Mutating a minibinder against RuvA

The binder covers a mostly helical surface near the target's C-terminus, where leucines and isoleucines lie among charged and polar side chains. The target is RuvA, a subunit of the Holliday junction branch migration complex, from Dictyoglomus.

Target sequence: MAFLNHIYGKLLKIHGDSLIIDTGNFGFKIYVSKNLTSKLSEELNNKILLYIAEVIEKDGIKFFGFLSEEERDLFERLKNITGVGIKIALRIVSAMSPKEFYEVIEKEDLNALLMVPGVGKKITQKIFLEIKGVIPKREHKEEDIIKDTLLNLGYKKEEIEVVMKEIRKEFKDLDNLEEIIRFALRKLSQEI

Starting binder, 63 residues: SAEEEAAAKMMRIMTLAFTVIMKDGTPGTYRRLQPFYRRQAGVPKVRPLARSYLAELEAAMAQ

Predicted starting complex, target first:
């Protein structure tokens, strides 16, 4: 249950991982990403708007602040995934926009998540399971080769997506790329 | 370098497509492979391989 949707006020102080917003009668300590404190350095003493995620800890409530509602909502969604938590959720929202994140999920681009500090193979798989409802079975490298081969042959992205689903059902691994491309071309030719 | 990695990846893609299509391809897939290799023949790092594959493909298409 959330009490605060947003806070609008004067940016009084910036610390390493937090800032103070003064609304007139109250000063709020709000935790933010290091990227956000850098972006806000020129806004000292200006009024800013932050969307708030409330995190209940044993010692009290912490407020986490974001420039957009979409970033705040993504943070909350990620933080509630077992194994992800506050630090990793904040790192993901700092590394990519919500639009970019959902594109990574849709394209099953495991490498984009693996490049985020603290995000390993297990956490990446949990994120895909919780957000898309599937666990990717294979690394993206071989899938990228297959997709890029079909793309360079002039097939449309929609056709490629359909045949990739069939490839995932038919093959347990992607080690034999020749067999997989042969399968894909036969499927695409029969559907023309 | 990033350019060298991109060229290596493209050569792998070109060889994969060549191997599969030249063995098991149809006239439709030959017509897809030709413009691909013509584009890559314009790229210096992969031009020798692209020209070689294109010559073999066009010889096969003429029969």
């Amino acid at each position: 249950m959330a009490f605060l949707n947003h806070i609008y006020g004067k940016l009084l102080k910036i610390h390493g991982d937090s800032l103070i917003i003064d609304t007139g009668n109250f000063g709020f300590k709000i935790y933010v990403s290091k990227n956000l404190t850098s972006k806000l350095s020129e806004e000292l003493n200006n009024k800013i708007l932050l969307y708030i995620a409330e995190v209940i800890e044993k010692d009290g409530i912490k407020f986490f602040g974001f420039l957009s509602e979409e970033e705040r909502d993504l943070f909350e969604r990620l933080k509630n995934i077992t194994g992800v938590g506050i630090k990793i959720a904040l790192r993901i929202v700092s590394a990519m926009s919500p639009k970019e994140f959902y594109e990574v999920i849709e394209k099953e681009d495991l490498n984009a998540l693996l490049m985020v500090p603290g995000v390993g193979k297990k956490i990446t798989q949990k994120i895909f399971l919780e957000i898309k409802g599937v666990i990717p079975k294979r690394e993206h490298k071989e899938e990228d080769i297959i997709k890029d081969t079909l793309l360079n042959l002039g097939y449309k992205k929609e056709e490629i997506e359909v045949v990739m689903k069939e490839i995932r059902k038919e093959f347990k691994d992607l080690d034999n790329l020749e067999e997989i491309i042969r399968f894909a071309l036969r499927k695409l030719s029969q559907e023309i | 370098s990033a350019e060298e990695e991109a060229a290596a990846k493209m050569m792998r893609i070109m060889t994969l497509a060549f191997t599969v299509i030249m063995k098991d391809g149809t006239p439709g897939t030959y017509r897809r492979l030709q413009p691909f290799y013509r584009r890559q023949a314009g790229v210096p790092k992969v031009r020798p391989l692209a020209r070689s594959y294109l010559a073999e493909l066009e010889a096969a298409m003429a029969q």

The binder's first helix lays I13, L16, V20 and I21 against a patch that includes target I145, L153, L177, I181 and L185. Binder K9 and D24 form salt bridges with target D148 and R182, respectively, while the second helix meets target N152, L153 and Y155.

All structures and binding changes here come from computation, not from measurement. Each step makes one mutation in the parent, the best design so far.

Step 1. What does V46→T do in a binder loop? Result: Predicted binding is about the same, and the parent stays. Neither valine nor the similarly shaped, more polar threonine keeps in contact with the target.

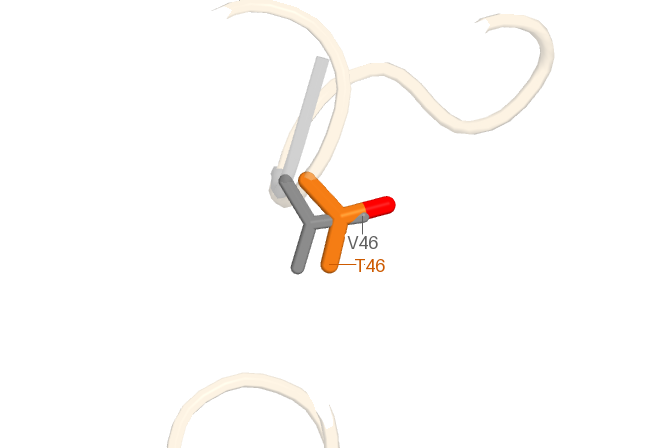
V46→T, with the old side chain gray and the new one orange; target residues, blue in close-ups, are too distant to appear. Dashes in these pictures mark polar contacts in a single prediction; the text goes by what most predictions agree on, which may be fewer bonds.

Step 2. How does R39→W fare in the second helix? Result: Predicted binding is much weaker, so arginine stays. It hydrogen-bonds to the backbone of target N152, whereas tryptophan finds no lasting partner. Elsewhere, binder I13 loses target I145, and binder D24 gains packing against target R182. The lost bond, the bulky ring or both may be responsible.

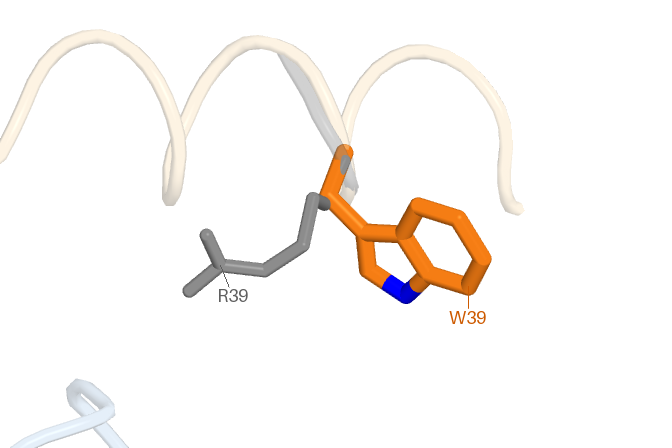
R39→W, with no target residue near enough to draw.

Step 3. What follows from L33→P, also in the second helix? Result: The mutation makes predicted binding much weaker and is dropped. Leucine only grazes target L153, yet with proline the binder cannot be placed reliably. Proline lacks the backbone NH that helices use for hydrogen bonding, so it probably disturbs the helix itself.

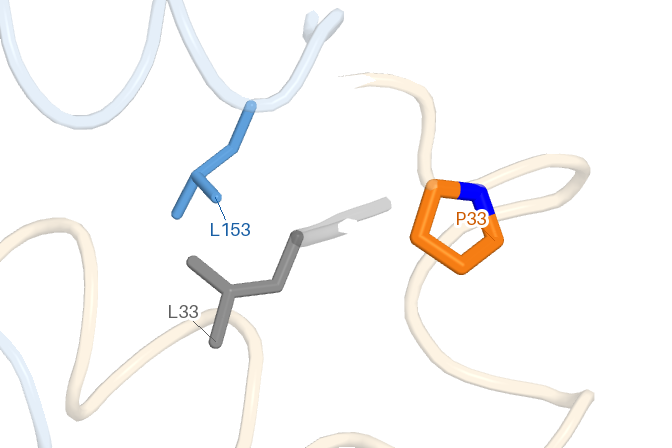
L33→P laid onto the parent's pose, beside target L153.

Step 4. What if R32→E reverses a charge on that helix? Result: Predicted binding is far weaker, and the parent is kept. Arginine rests against target L153 and Y155, hydrogen-bonding to Y155 and to the L153 backbone. Glutamate is shorter and cannot donate such bonds when charged, which may explain why the binder's position becomes uncertain.

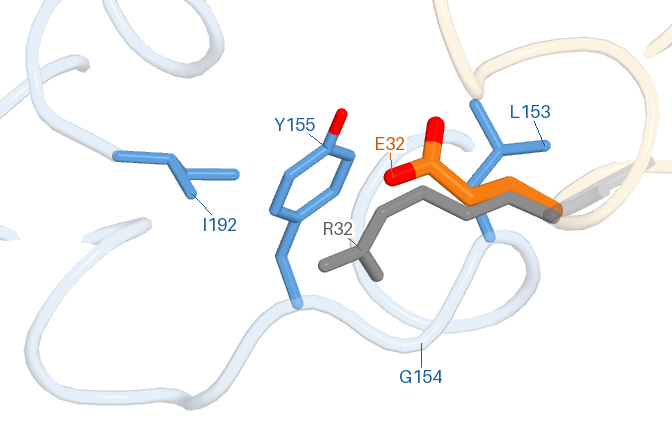
R32→E laid onto the parent's pose, with target L153, G154, Y155 and I192.

Step 5. And if R32→G removes that side chain? Result: Again predicted binding is far weaker, and arginine stays. No dependable pose emerges. Glycine may loosen the helix, but the two replacements together suggest that what matters is arginine's own packing and hydrogen bonding.

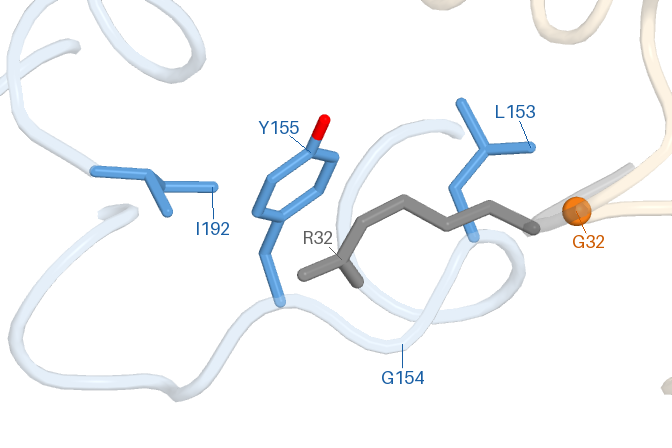
R32→G laid onto the parent's pose, with target L153, G154, Y155 and I192.

Step 6. What does F18→H do in the first helix? Result: Predicted binding is stronger, and this design becomes the parent. Neither phenylalanine nor the smaller, more polar histidine touches the target consistently, so the contacts do not explain the gain.

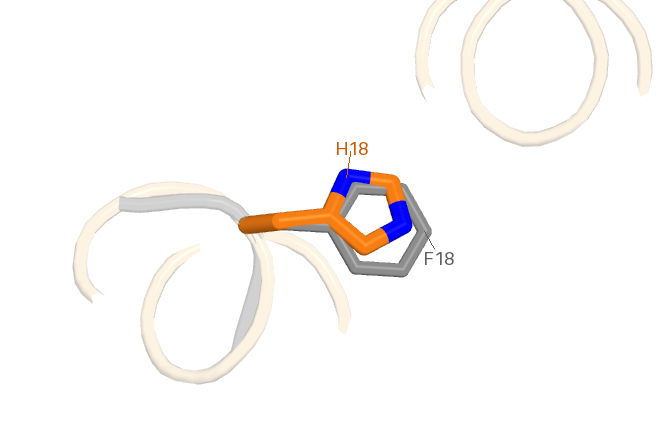
F18→H, with no target residue within drawing range.

Step 7. How about T19→I, next along the helix? Result: Predicted binding is weaker, so threonine remains. Both residues lie against target E178, but binder I13 loses its contact with target I145. A larger, wholly nonpolar side chain may sit less comfortably beside the glutamate.

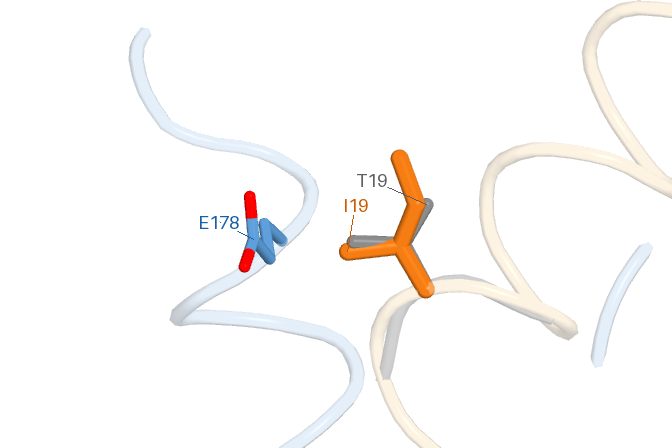
T19→I beside target E178.

Step 8. What comes of T29→Q in the second helix? Result: There is little change in predicted binding, and the parent stands. Threonine brushes target Y155, while the longer glutamine reaches target L185, a contact that brings no evident benefit.

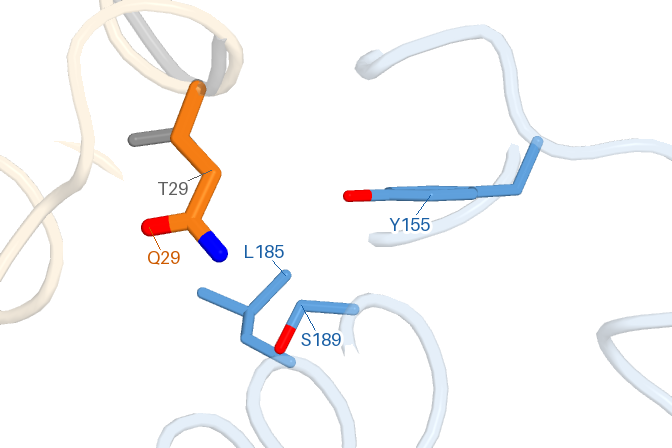
T29→Q with target Y155, L185 and S189.

Step 9. What happens with I13→L in the first helix? Result: Predicted binding becomes much weaker, and isoleucine is retained. It sits against target I145 and T149, whereas leucine meets T149 and N152 in a shifted pose. Binder K9 loses target I145, binder T19 loses target E178, and the salt bridge from binder R12 to target E142 breaks. A new bridge from binder D24 to target R186 does not compensate. The two side chains differ only in branching, so shape seems to matter here as well as hydrophobicity.

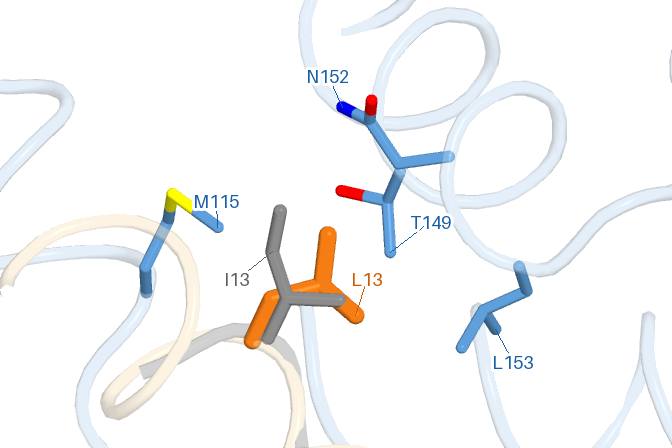
I13→L with target M115, T149, N152 and L153.

Step 10. What does E5→W do near the start of the first helix? Result: Predicted binding is essentially unchanged, and the mutation is not kept. Neither residue engages the target steadily, so the large ring appears to add no useful interface.

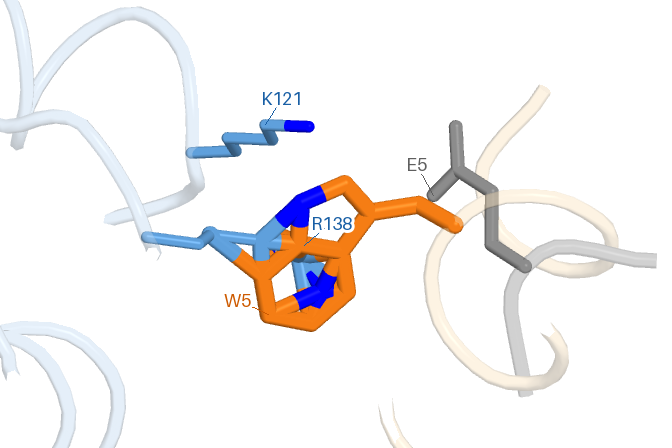
E5→W with target K121 and R138.

Step 11. How does Q40→Y fare in the second helix? Result: It gives stronger predicted binding and joins H18 in the new parent. Glutamine only skims target N152, while tyrosine settles against target M115. Aromatic rings pair well with methionine, a plausible source of the gain. Binder I13 loses target I145, and binder R39 loses its hydrogen bond to the target N152 backbone, which suggests that these losses alone do not account for step 2.

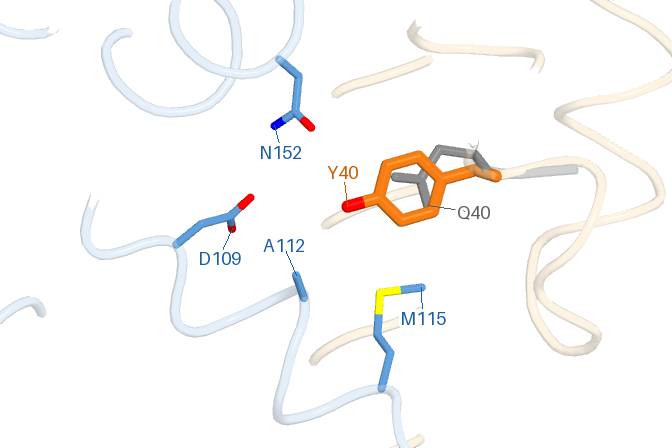
Q40→Y with target D109, A112, M115 and N152.

Step 12. What follows from A60→K in the third helix? Result: Predicted binding holds about level, and alanine stays. Neither residue has a lasting target contact. Binder D24 loses its packing against target R182, at no apparent cost.

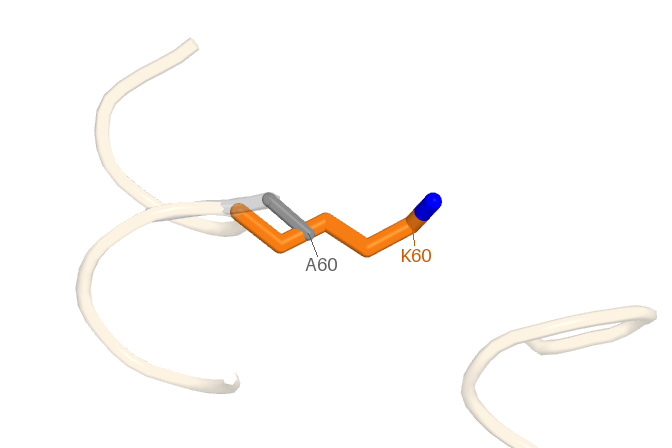
A60→K, with no target residue close enough to show.

Step 13. What if K23→E reverses a charge on the first helix? Result: Predicted binding is weaker, so lysine is kept. Lysine sits near the like charge of target R182, and glutamate forms a salt bridge with it, so the contacts alone would suggest the opposite outcome. Possibly E23 repels its binder neighbour D24 or competes with it for that arginine.

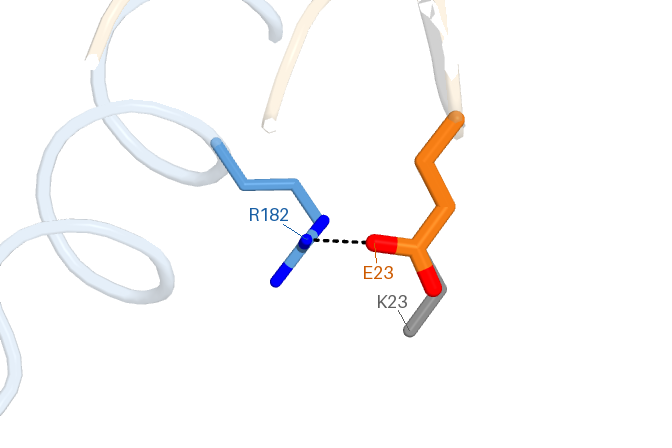
K23→E beside target R182.

Step 14. What does T29→Q do now that the parent carries Y40? Result: Once more predicted binding is about the same, and threonine remains. Glutamine trades light touches on target Y155 and L185 for firmer contact with L185, while binder D24 loses its packing against target R182.

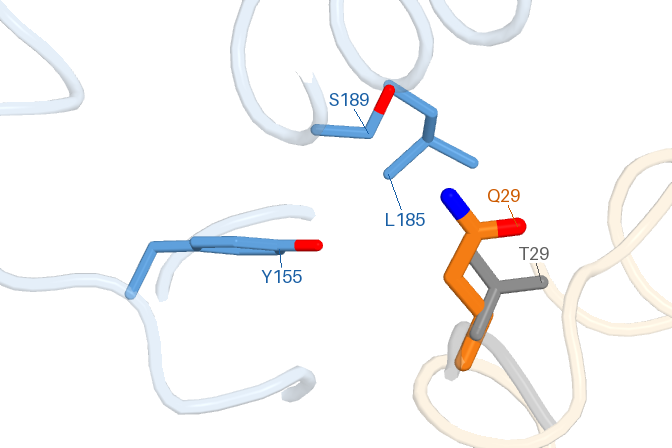
T29→Q with target Y155, L185 and S189.

Step 15. What comes of T19→Y in the first helix? Result: Predicted binding is much weaker, and the parent is retained. In this parent, threonine only just reaches target E178. Tyrosine lies against target R91, P117 and E178 and hydrogen-bonds to R91, but the binder adopts a different pose. Together with step 7, this suggests that the parent's pose accommodates extra bulk here poorly.

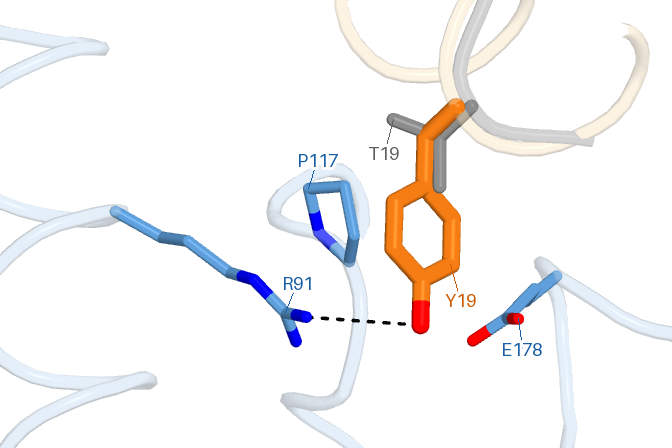
T19→Y with target R91, P117 and E178.

The best design overall is the one from step 11, carrying F18→H and Q40→Y. Its predicted binding is much stronger than that of the starting design, and its interface is modelled with confidence.

Final sequence: SAEEEAAAKMMRIMTLAHTVIMKDGTPGTYRRLQPFYRRYAGVPKVRPLARSYLAELEAAMAQ

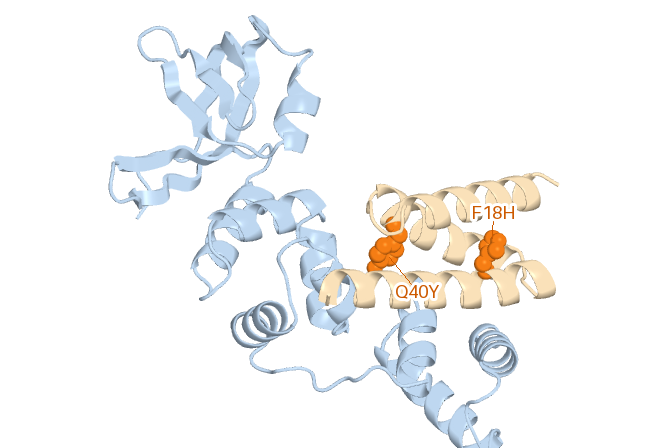
The final complex, with the target pale blue, the binder pale orange and the side chains from F18→H and Q40→Y as orange spheres.

What does this target want from a binder? The predictions favor a hydrophobic face on the first helix: binder I13 against target D148 and T149, binder L16 and V20 around target E178 and I181, and binder I21 against target L153 and L185. Around that face, binder K9, R12 and D24 form salt bridges with target D148, E142 and R182, respectively. Of these binder positions only 13 is tested, and it prefers isoleucine to leucine.

On the second helix, they favor arginine at 32, hydrogen-bonding to target L153, G154 and Y155, and tyrosine at 40 against target M115, which binder M10 and V46 also touch. Binder L33 and F36 cover target L153 and N152. Histidine is preferred to phenylalanine at binder position 18, for reasons the contacts leave open.

The predictions argue against proline at binder position 33, tryptophan at 39, larger side chains at 19 and glutamate at 23. An added contact or salt bridge does not by itself mean stronger predicted binding, particularly when the binder's pose moves.